# Mutants of a minibinder against ferredoxin V

The target was the ferredoxin V protein from Pseudomonadota.

Target sequence: MPNITFSSPKMKKDLTVYAAAGDRKTILGVAQDHQVAIDCECQKGECGSCTVEVIHIGNKPPMGVHVTEKEKLTLLTSGKLKLKDFEELELLDLAPRYRLACQYMLLDEDIVVKF

Starting binder sequence: SERARRLRERYARLLLEQLVERGMSKEEMERTVLENEFFQELLRELGGPETVTLRFRDKDGRERRLIARRVEENGEVRWDVTIQN

Co-folded model of the target and the binder:
């Protein structure tokens, strides 16, 4: 059962919601549907305002193939991804810990989104 | 390593092309490179002691060059950044 748990110092307590990949929603879209206030300026993956930390619950490492070069560039220029860490992730084909909520298309997985 | 160097060069190029796509002028791009921590780290990692050249495509699809030179003046080190016409 794919669950997303939203957690933030801005929230009184965590919120867990069911969100399936078939809905073709982003993390940001699900947050908006449930009144979770994630910052958002551009929704195009260009400004970095919707950066969240994504924690995967399970045994599979997050694969880097699902992260576009545009998103990686935005994370680098916004300072959420450091060059040395980026190079290591690229070598290992792994996704960064920080992601753009507006660009993260849901998968059938359990995640915690911290913002 | 050679792979890390190619990755840095590729992303430097993509980043400059993103700035072009956003409509930045030559002077705005030069200022961005001088002020941006990511670009500063890239210059240090790509460069030798004197000059870094970054290639990118402008909005017309033409190949352009950003040249960053390490300049020492009165015992102080700074970067001099110029995009070639």
């Amino acid at each position: 059962m794919p669950n997303i748990t939203f957690s933030s110092p801005k929230m009184k307590k965590d919120l867990t919601v069911y969100a399936a990949a078939g809905d073709r929603k982003t993390i940001l879209g699900v947050a908006q549907d449930h009144q979770v206030a994630i910052d958002c300026e551009c929704q195009k993956g260009e400004c970095g305002s919707c950066t969240v930390e994504v924690i995967h619950i399970g045994n599979k490492p997050p694969m880097g193939v699902h992260v576009t070069e545009k998103e990686k560039l935005t994370l680098l220029t916004s300072g959420k991804l450091k060059l040395k860490d980026f190079e290591e992730l690229e070598l290992l084909d792994l996704a960064p810990r920080y992601r753009l909520a507006c660009q993260y298309m849901l998968l059938d997985e359990d995640i915690v989104v911290k913002f | 390593s050679e792979r890390a160097r190619r990755l840095r060069e590729r992303y430097a190029r993509l980043l400059l092309e993103q700035l072009v796509e956003r409509g930045m002028s030559k002077e705005e791009m030069e200022r961005t490179v001088l002020e941006n921590e990511f670009f500063q780290e890239l210059l240090r990692e790509l460069g030798g002691p004197e000059t870094v050249t970054l290639r990118f495509r402008d909005k017309d699809g033409r190949e352009r060059r950003l040249i960053a030179r390490r300049v020492e003046e009165n015992g102080e080190v700074r970067w001099d950044v110029t995009i070639q016409n």

Nothing was measured in the lab: every structure was predicted, and every effect was judged from the computed interface.

1. The binder mutation Y11K replaced a helix 1 tyrosine that lay against target E69, K72, L73, L76 and F86. The mutant scored far below the starting design, which remained the current lead. It could not be placed reliably, probably because a flexible, charged lysine substituted poorly for a ring among leucines and a phenylalanine.

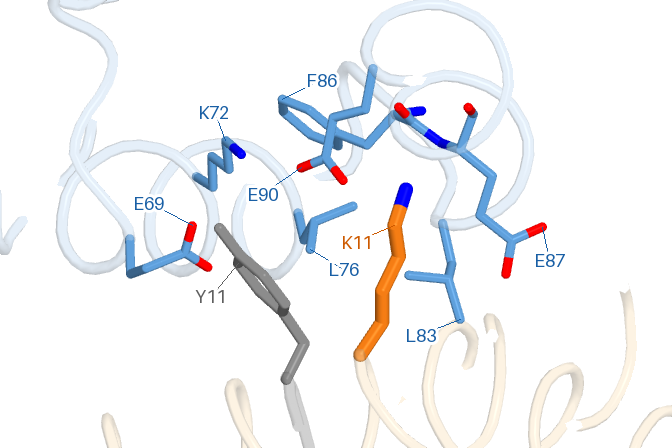
Y11K, with the old side chain gray, the new one orange, and target residues including E69, L76 and F86 blue. These views use one predicted model apiece and draw its polar contacts as dashes; the text follows the consensus of the predictions, so the two can differ.

2. R10A+L15Y+E41L changed the binder's salt bridge to target E69, its helix 1 contact with target L73 and T77, and a helix 3 contact with target L83, respectively. This was a much poorer predicted binder. No dependable complex emerged; losing the salt bridge may have mattered, but the mutations were not separated.

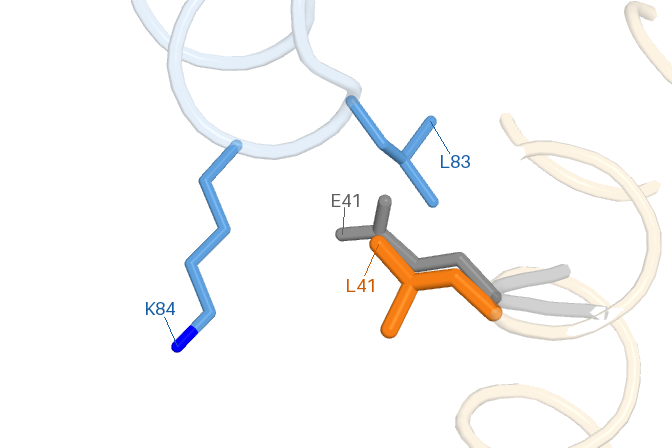
E41L, overlaid on the earlier pose, near target L83 and K84.

3. In L14D+E41K, the replaced leucine had touched target E69 and the glutamate target L83. The pair ranked far lower than the current lead, with its placement uncertain. An aspartate beside target E69 could have been repelled, although the lysine may also have contributed.

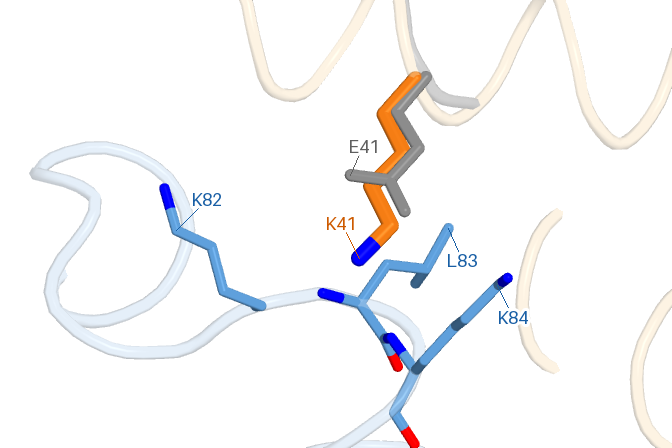
E41K, superimposed on the earlier pose, with target K82, L83 and K84.

4. F38I exchanged the helix 3 ring that covered target L76 and T77 for a branched aliphatic group. It was computed to be strongly unfavorable and gave no trustworthy pose. Hydrophobicity alone seemed insufficient here, perhaps because isoleucine lacked the ring's reach and flat face.

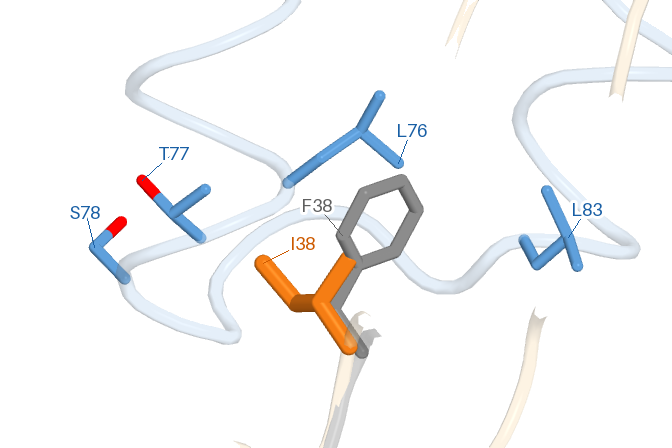
F38I, laid onto the earlier pose, beside target L76 and T77.

5. L7M+R22M+E41K altered a leucine nestled against target F86, E87 and E90, an arginine that grazed target E46, and the glutamate on target L83. The mutant underperformed badly in silico. Its docking was unresolved, so no contacts were available to explain the drop.

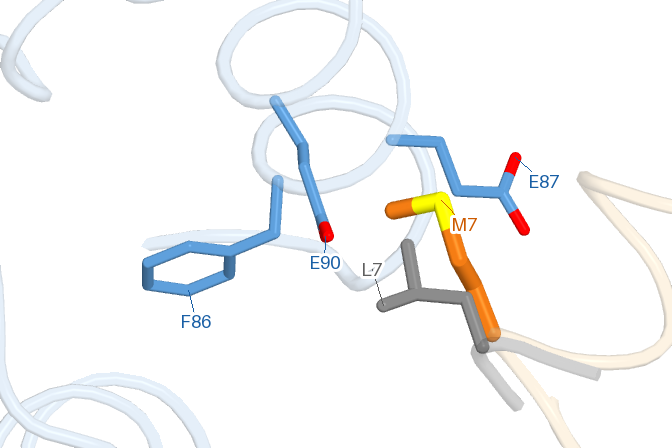
L7M with target F86, E87 and E90.

6. L7N+L14M+E41N changed the same leucine beside target F86, along with the binder residues touching target E69 and L83. It scored far below the current lead and had no reliable orientation. A polar amide against the target's phenylalanine was one plausible cost among the combined changes.

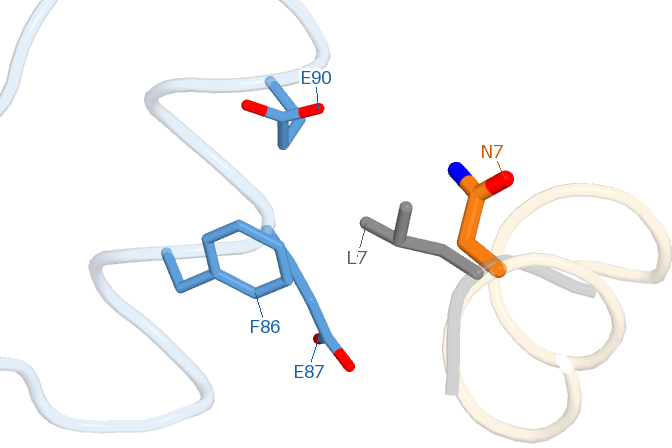
L7N, overlaid on the earlier pose, facing target F86, E87 and E90.

7. Y11F+E45L removed the hydroxyl from the tyrosine spanning target E69, K72, L73, L76 and F86, and replaced a helix 3 glutamate resting on target L83. The mutant ranked much lower. With no credible complex to inspect, the missing hydroxyl could not be distinguished from the added leucine as the cause.

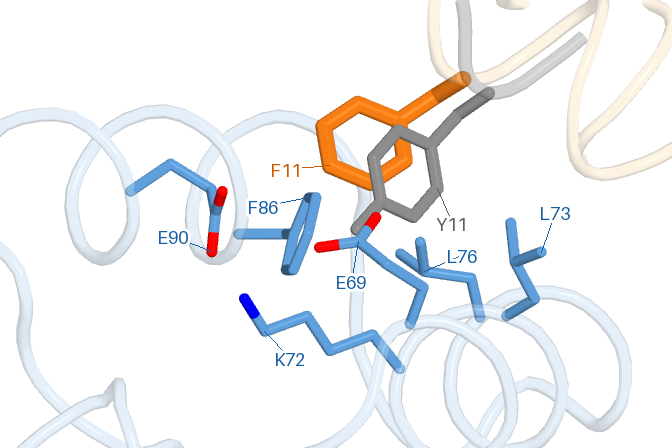
Y11F among target E69, K72, L73, L76 and F86.

8. E41Y put an aromatic ring in place of the binder glutamate that leaned on target L83. This alone made a far poorer predicted binder, whose position on the target was unclear. The edge of helix 3 may have lacked room for the ring, or may have depended on the charge.

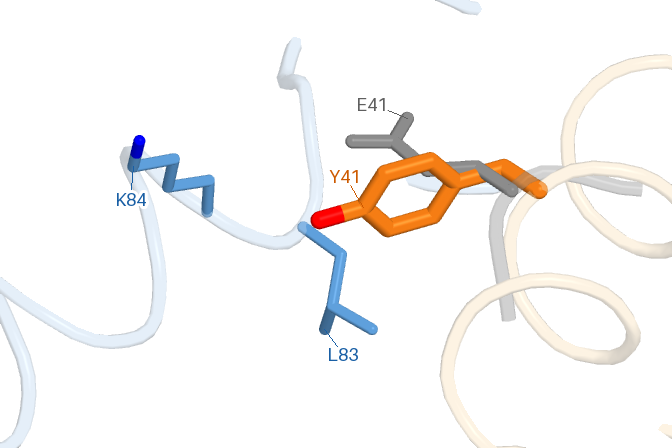
E41Y beside target L83 and K84.

9. R8P+Y11Q+E41K replaced an arginine that touched target L83 and paired with target E87, the tyrosine over target L76 and F86, and the glutamate by target L83. The combination was computed to be highly unfavorable, and no settled pose resulted. Proline could have distorted helix 1, while glutamine offered little nonpolar surface.

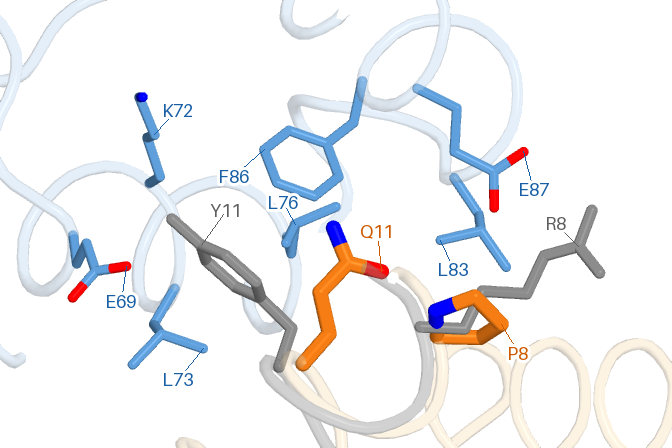
Y11Q and R8P, superimposed on the earlier pose, with target L76, L83, F86 and E87.

10. L15M+Q18H+E45F changed the leucine on target L73 and T77, a glutamine just reaching target L73, and a glutamate on target L83. It underperformed the current lead by a wide margin in silico. The modelled arrangement was too uncertain to suggest which mutation was responsible.

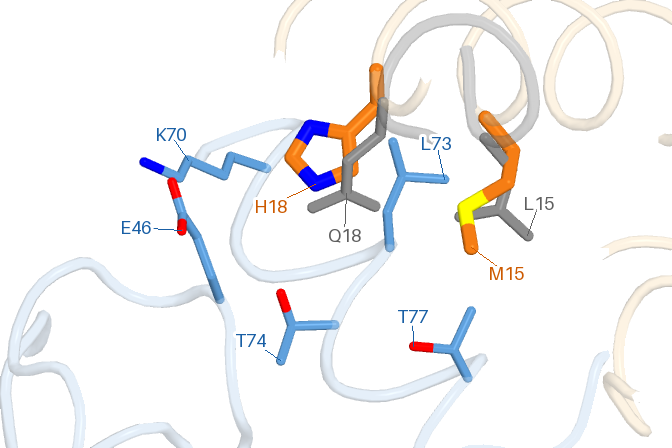
L15M and Q18H near target K70, L73, T74 and T77.

11. L7Y+R8H+F38L altered the binder's packing around target F86, its salt bridge to target E87, and its ring over target L76 and T77. The mutant ranked far lower and could not be docked with confidence. Losing the ring echoed F38I, though a bulky tyrosine or a mostly neutral histidine could also have hurt.

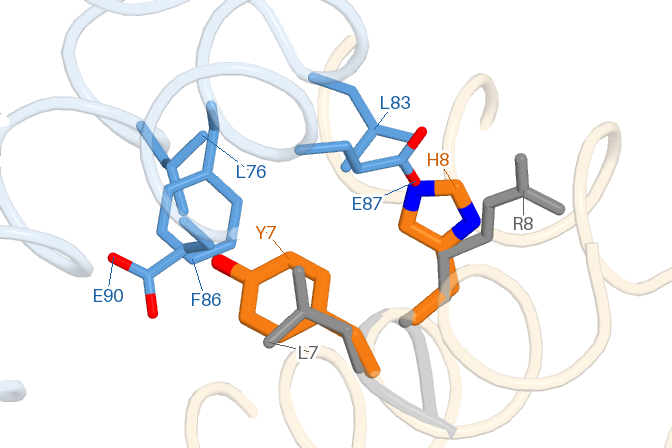
L7Y and R8H, laid onto the earlier pose, with target L83, F86 and E87.

12. R3V shortened the helix 1 residue that hydrogen-bonded to the backbone of target E90 and rested on target L91. It scored far below the current lead, leaving the binding geometry undetermined. Valine had neither arginine's length nor its side-chain donors, which probably loosened this end of the helix.

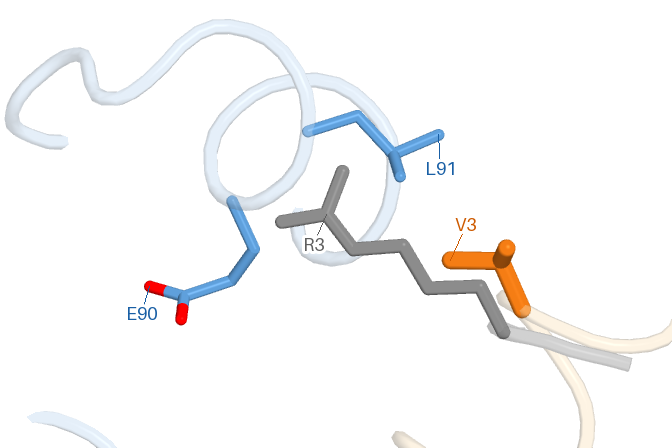
R3V next to target E90 and L91.

13. R8Y+Y11L+L15Y replaced the arginine paired with target E87, the tyrosine centered on target L73, L76 and F86, and the leucine on target L73 and T77. The mutant was a better predicted binder and became the current lead. Binder Y8 touched target L83 and hydrogen-bonded to target E87, binder L11 kept only target L76 and F86, and binder Y15 retained its predecessor's partners. Binder F38 gained target L73, while binder R3 and L7 lost their packing on target L91 and E90, respectively. The helices may have settled differently, but the contacts did not single out a helpful mutation.

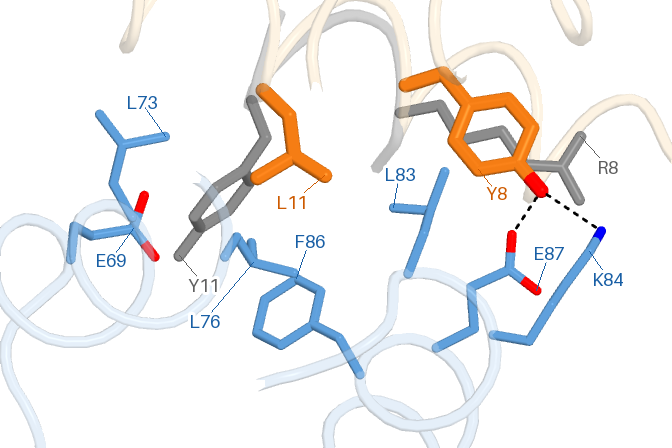
Y11L and R8Y with target L76, L83, F86 and E87.

14. On that background, Y8R+Q18R reverted the tyrosine touching target L83 and E87 and replaced the glutamine now lying against target L73. It outperformed the current lead in silico and was carried forward. Binder R8 recovered its salt bridge to target E87. Binder R18 lay along target E46 and L73 and hydrogen-bonded to target T74 and the K70 backbone. Meanwhile, binder Y15 lost target L73, and binder E21 approached the like-charged target E46. The arginines' polar contacts probably outweighed these costs, though neither mutation was tested alone.

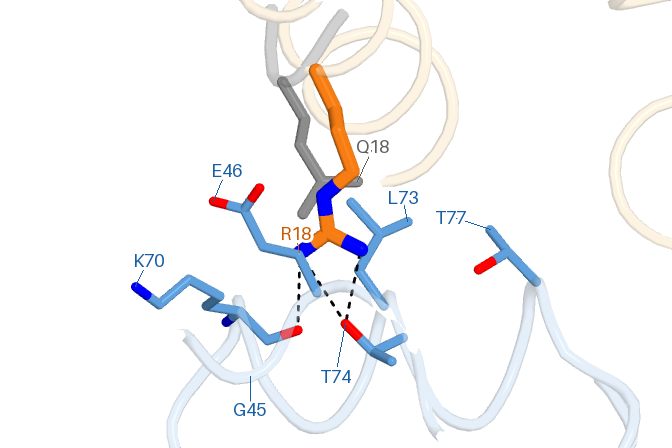
Q18R among target E46, K70, L73 and T74.

15. L11Y returned tyrosine to the binder position where leucine reached target L76 and F86. The mutant ranked higher and took over as the current lead. The ring added target E69, K72 and L73, and binder R3 again engaged target L91 and the E90 backbone. Binder R8 also packed against target E87, while binder F38 lost target L73. This isolated change suggested that tyrosine filled the site more completely than leucine.

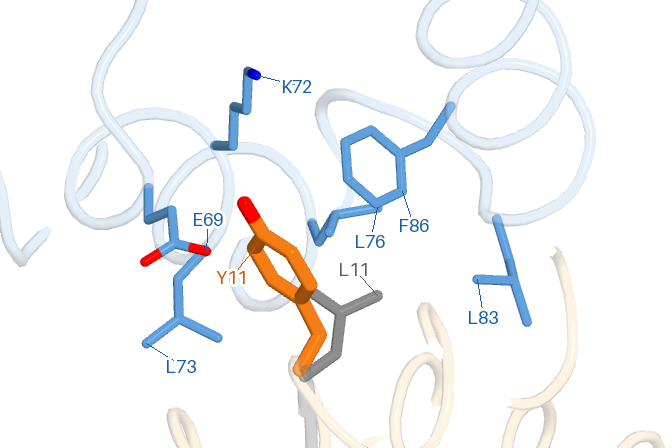
L11Y with target E69, K72, L73, L76 and F86.

16. Y11W enlarged the ring that contacted target E69, K72, L73, L76 and F86. The mutation was computed to be strongly unfavorable and was not kept. Tryptophan touched the same residues, but binder R3 lost its hydrogen bond to target E90 and binder L14 left target E69. The larger indole may have nudged helix 1 out of position.

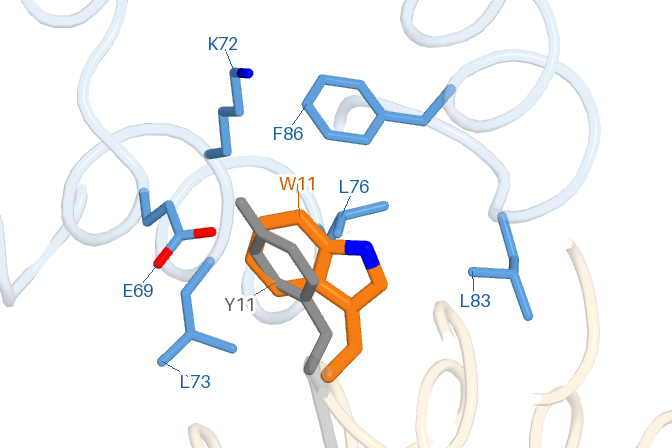
Y11W against target E69, K72, L73, L76 and F86.

17. R8K+R18D+E45D changed the arginine paired with target E87, the arginine bonded to target K70 and T74, and a glutamate now only skimming target L83 and K84. It scored below the current lead. Binder K8 preserved the salt bridge, but D18 lost the hydrogen bonds and scarcely reached target L73. Binder D45 sat near target E87, and binder L42 came off target L83. Both the lost bonds and repulsion between acids probably contributed.

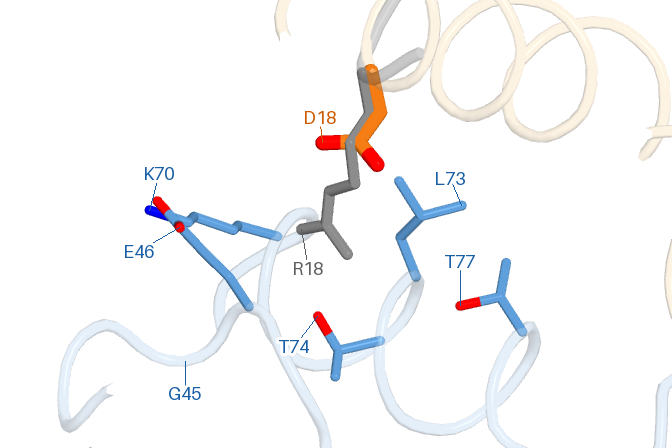
R18D near target E46, K70, L73 and T74.

18. Y11W+L42F enlarged both the tyrosine over target L73, L76 and F86 and a helix 3 leucine on target L83. This was a far poorer predicted binder than the current lead. Binder W11 kept the tyrosine's partners, but F42 only brushed target L83, whose backbone gained a hydrogen bond with binder E41. Binder R3 lost its bond to target E90, and binder L7 left target F86. Tryptophan alone had already caused a large drop, so the phenylalanine's effect remained unclear.

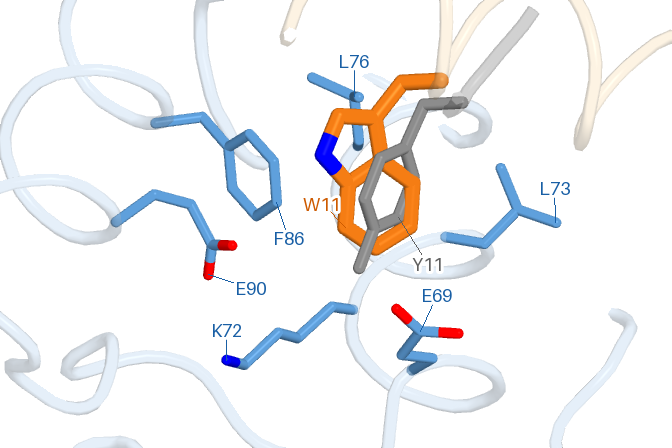
Y11W beside target K72, L73, L76, F86 and E90.

The best design overall was mutant 15, which ranked far higher than the start and had a confidently predicted interface. After the reversions at positions 8 and 11, it differed from the start only by L15Y+Q18R.

Final binder sequence: SERARRLRERYARLYLERLVERGMSKEEMERTVLENEFFQELLRELGGPETVTLRFRDKDGRERRLIARRVEENGEVRWDVTIQN

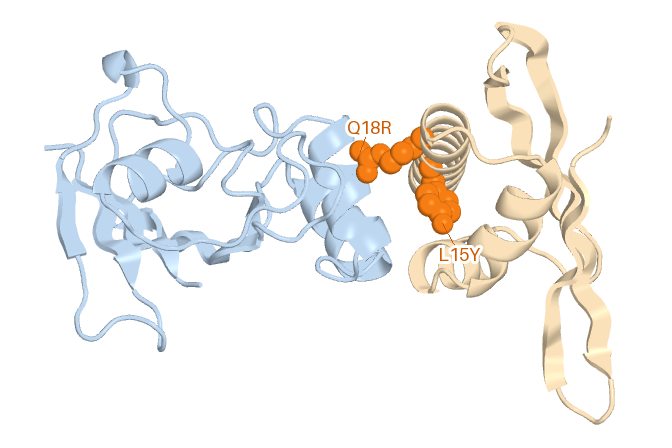
The final complex, with the target pale blue, the binder pale orange, and the side chains from L15Y+Q18R as orange spheres.

The predictions favored a binder that covered the target's nonpolar L73, L76 and F86 with closely fitted side chains. Tyrosine at binder position 11 ranked above leucine, tryptophan and lysine, and phenylalanine at 38 above isoleucine. Binder L7, L14, Y15 and L42 completed the packing, although none was tested individually.

Around that patch, the predictions favored long polar side chains: binder R3 at the target E90 backbone, R8 and R10 at target E87 and E69, and R18 at target T74 and the K70 backbone. Of these, only R3 was supported by a single mutation. The changes to avoid were shortening binder R3, replacing the rings at 11 or 38, and putting tyrosine in place of E41. Less certainly, the predictions also disfavored aspartate at binder positions 14, 18 and 45, close to the target's glutamates.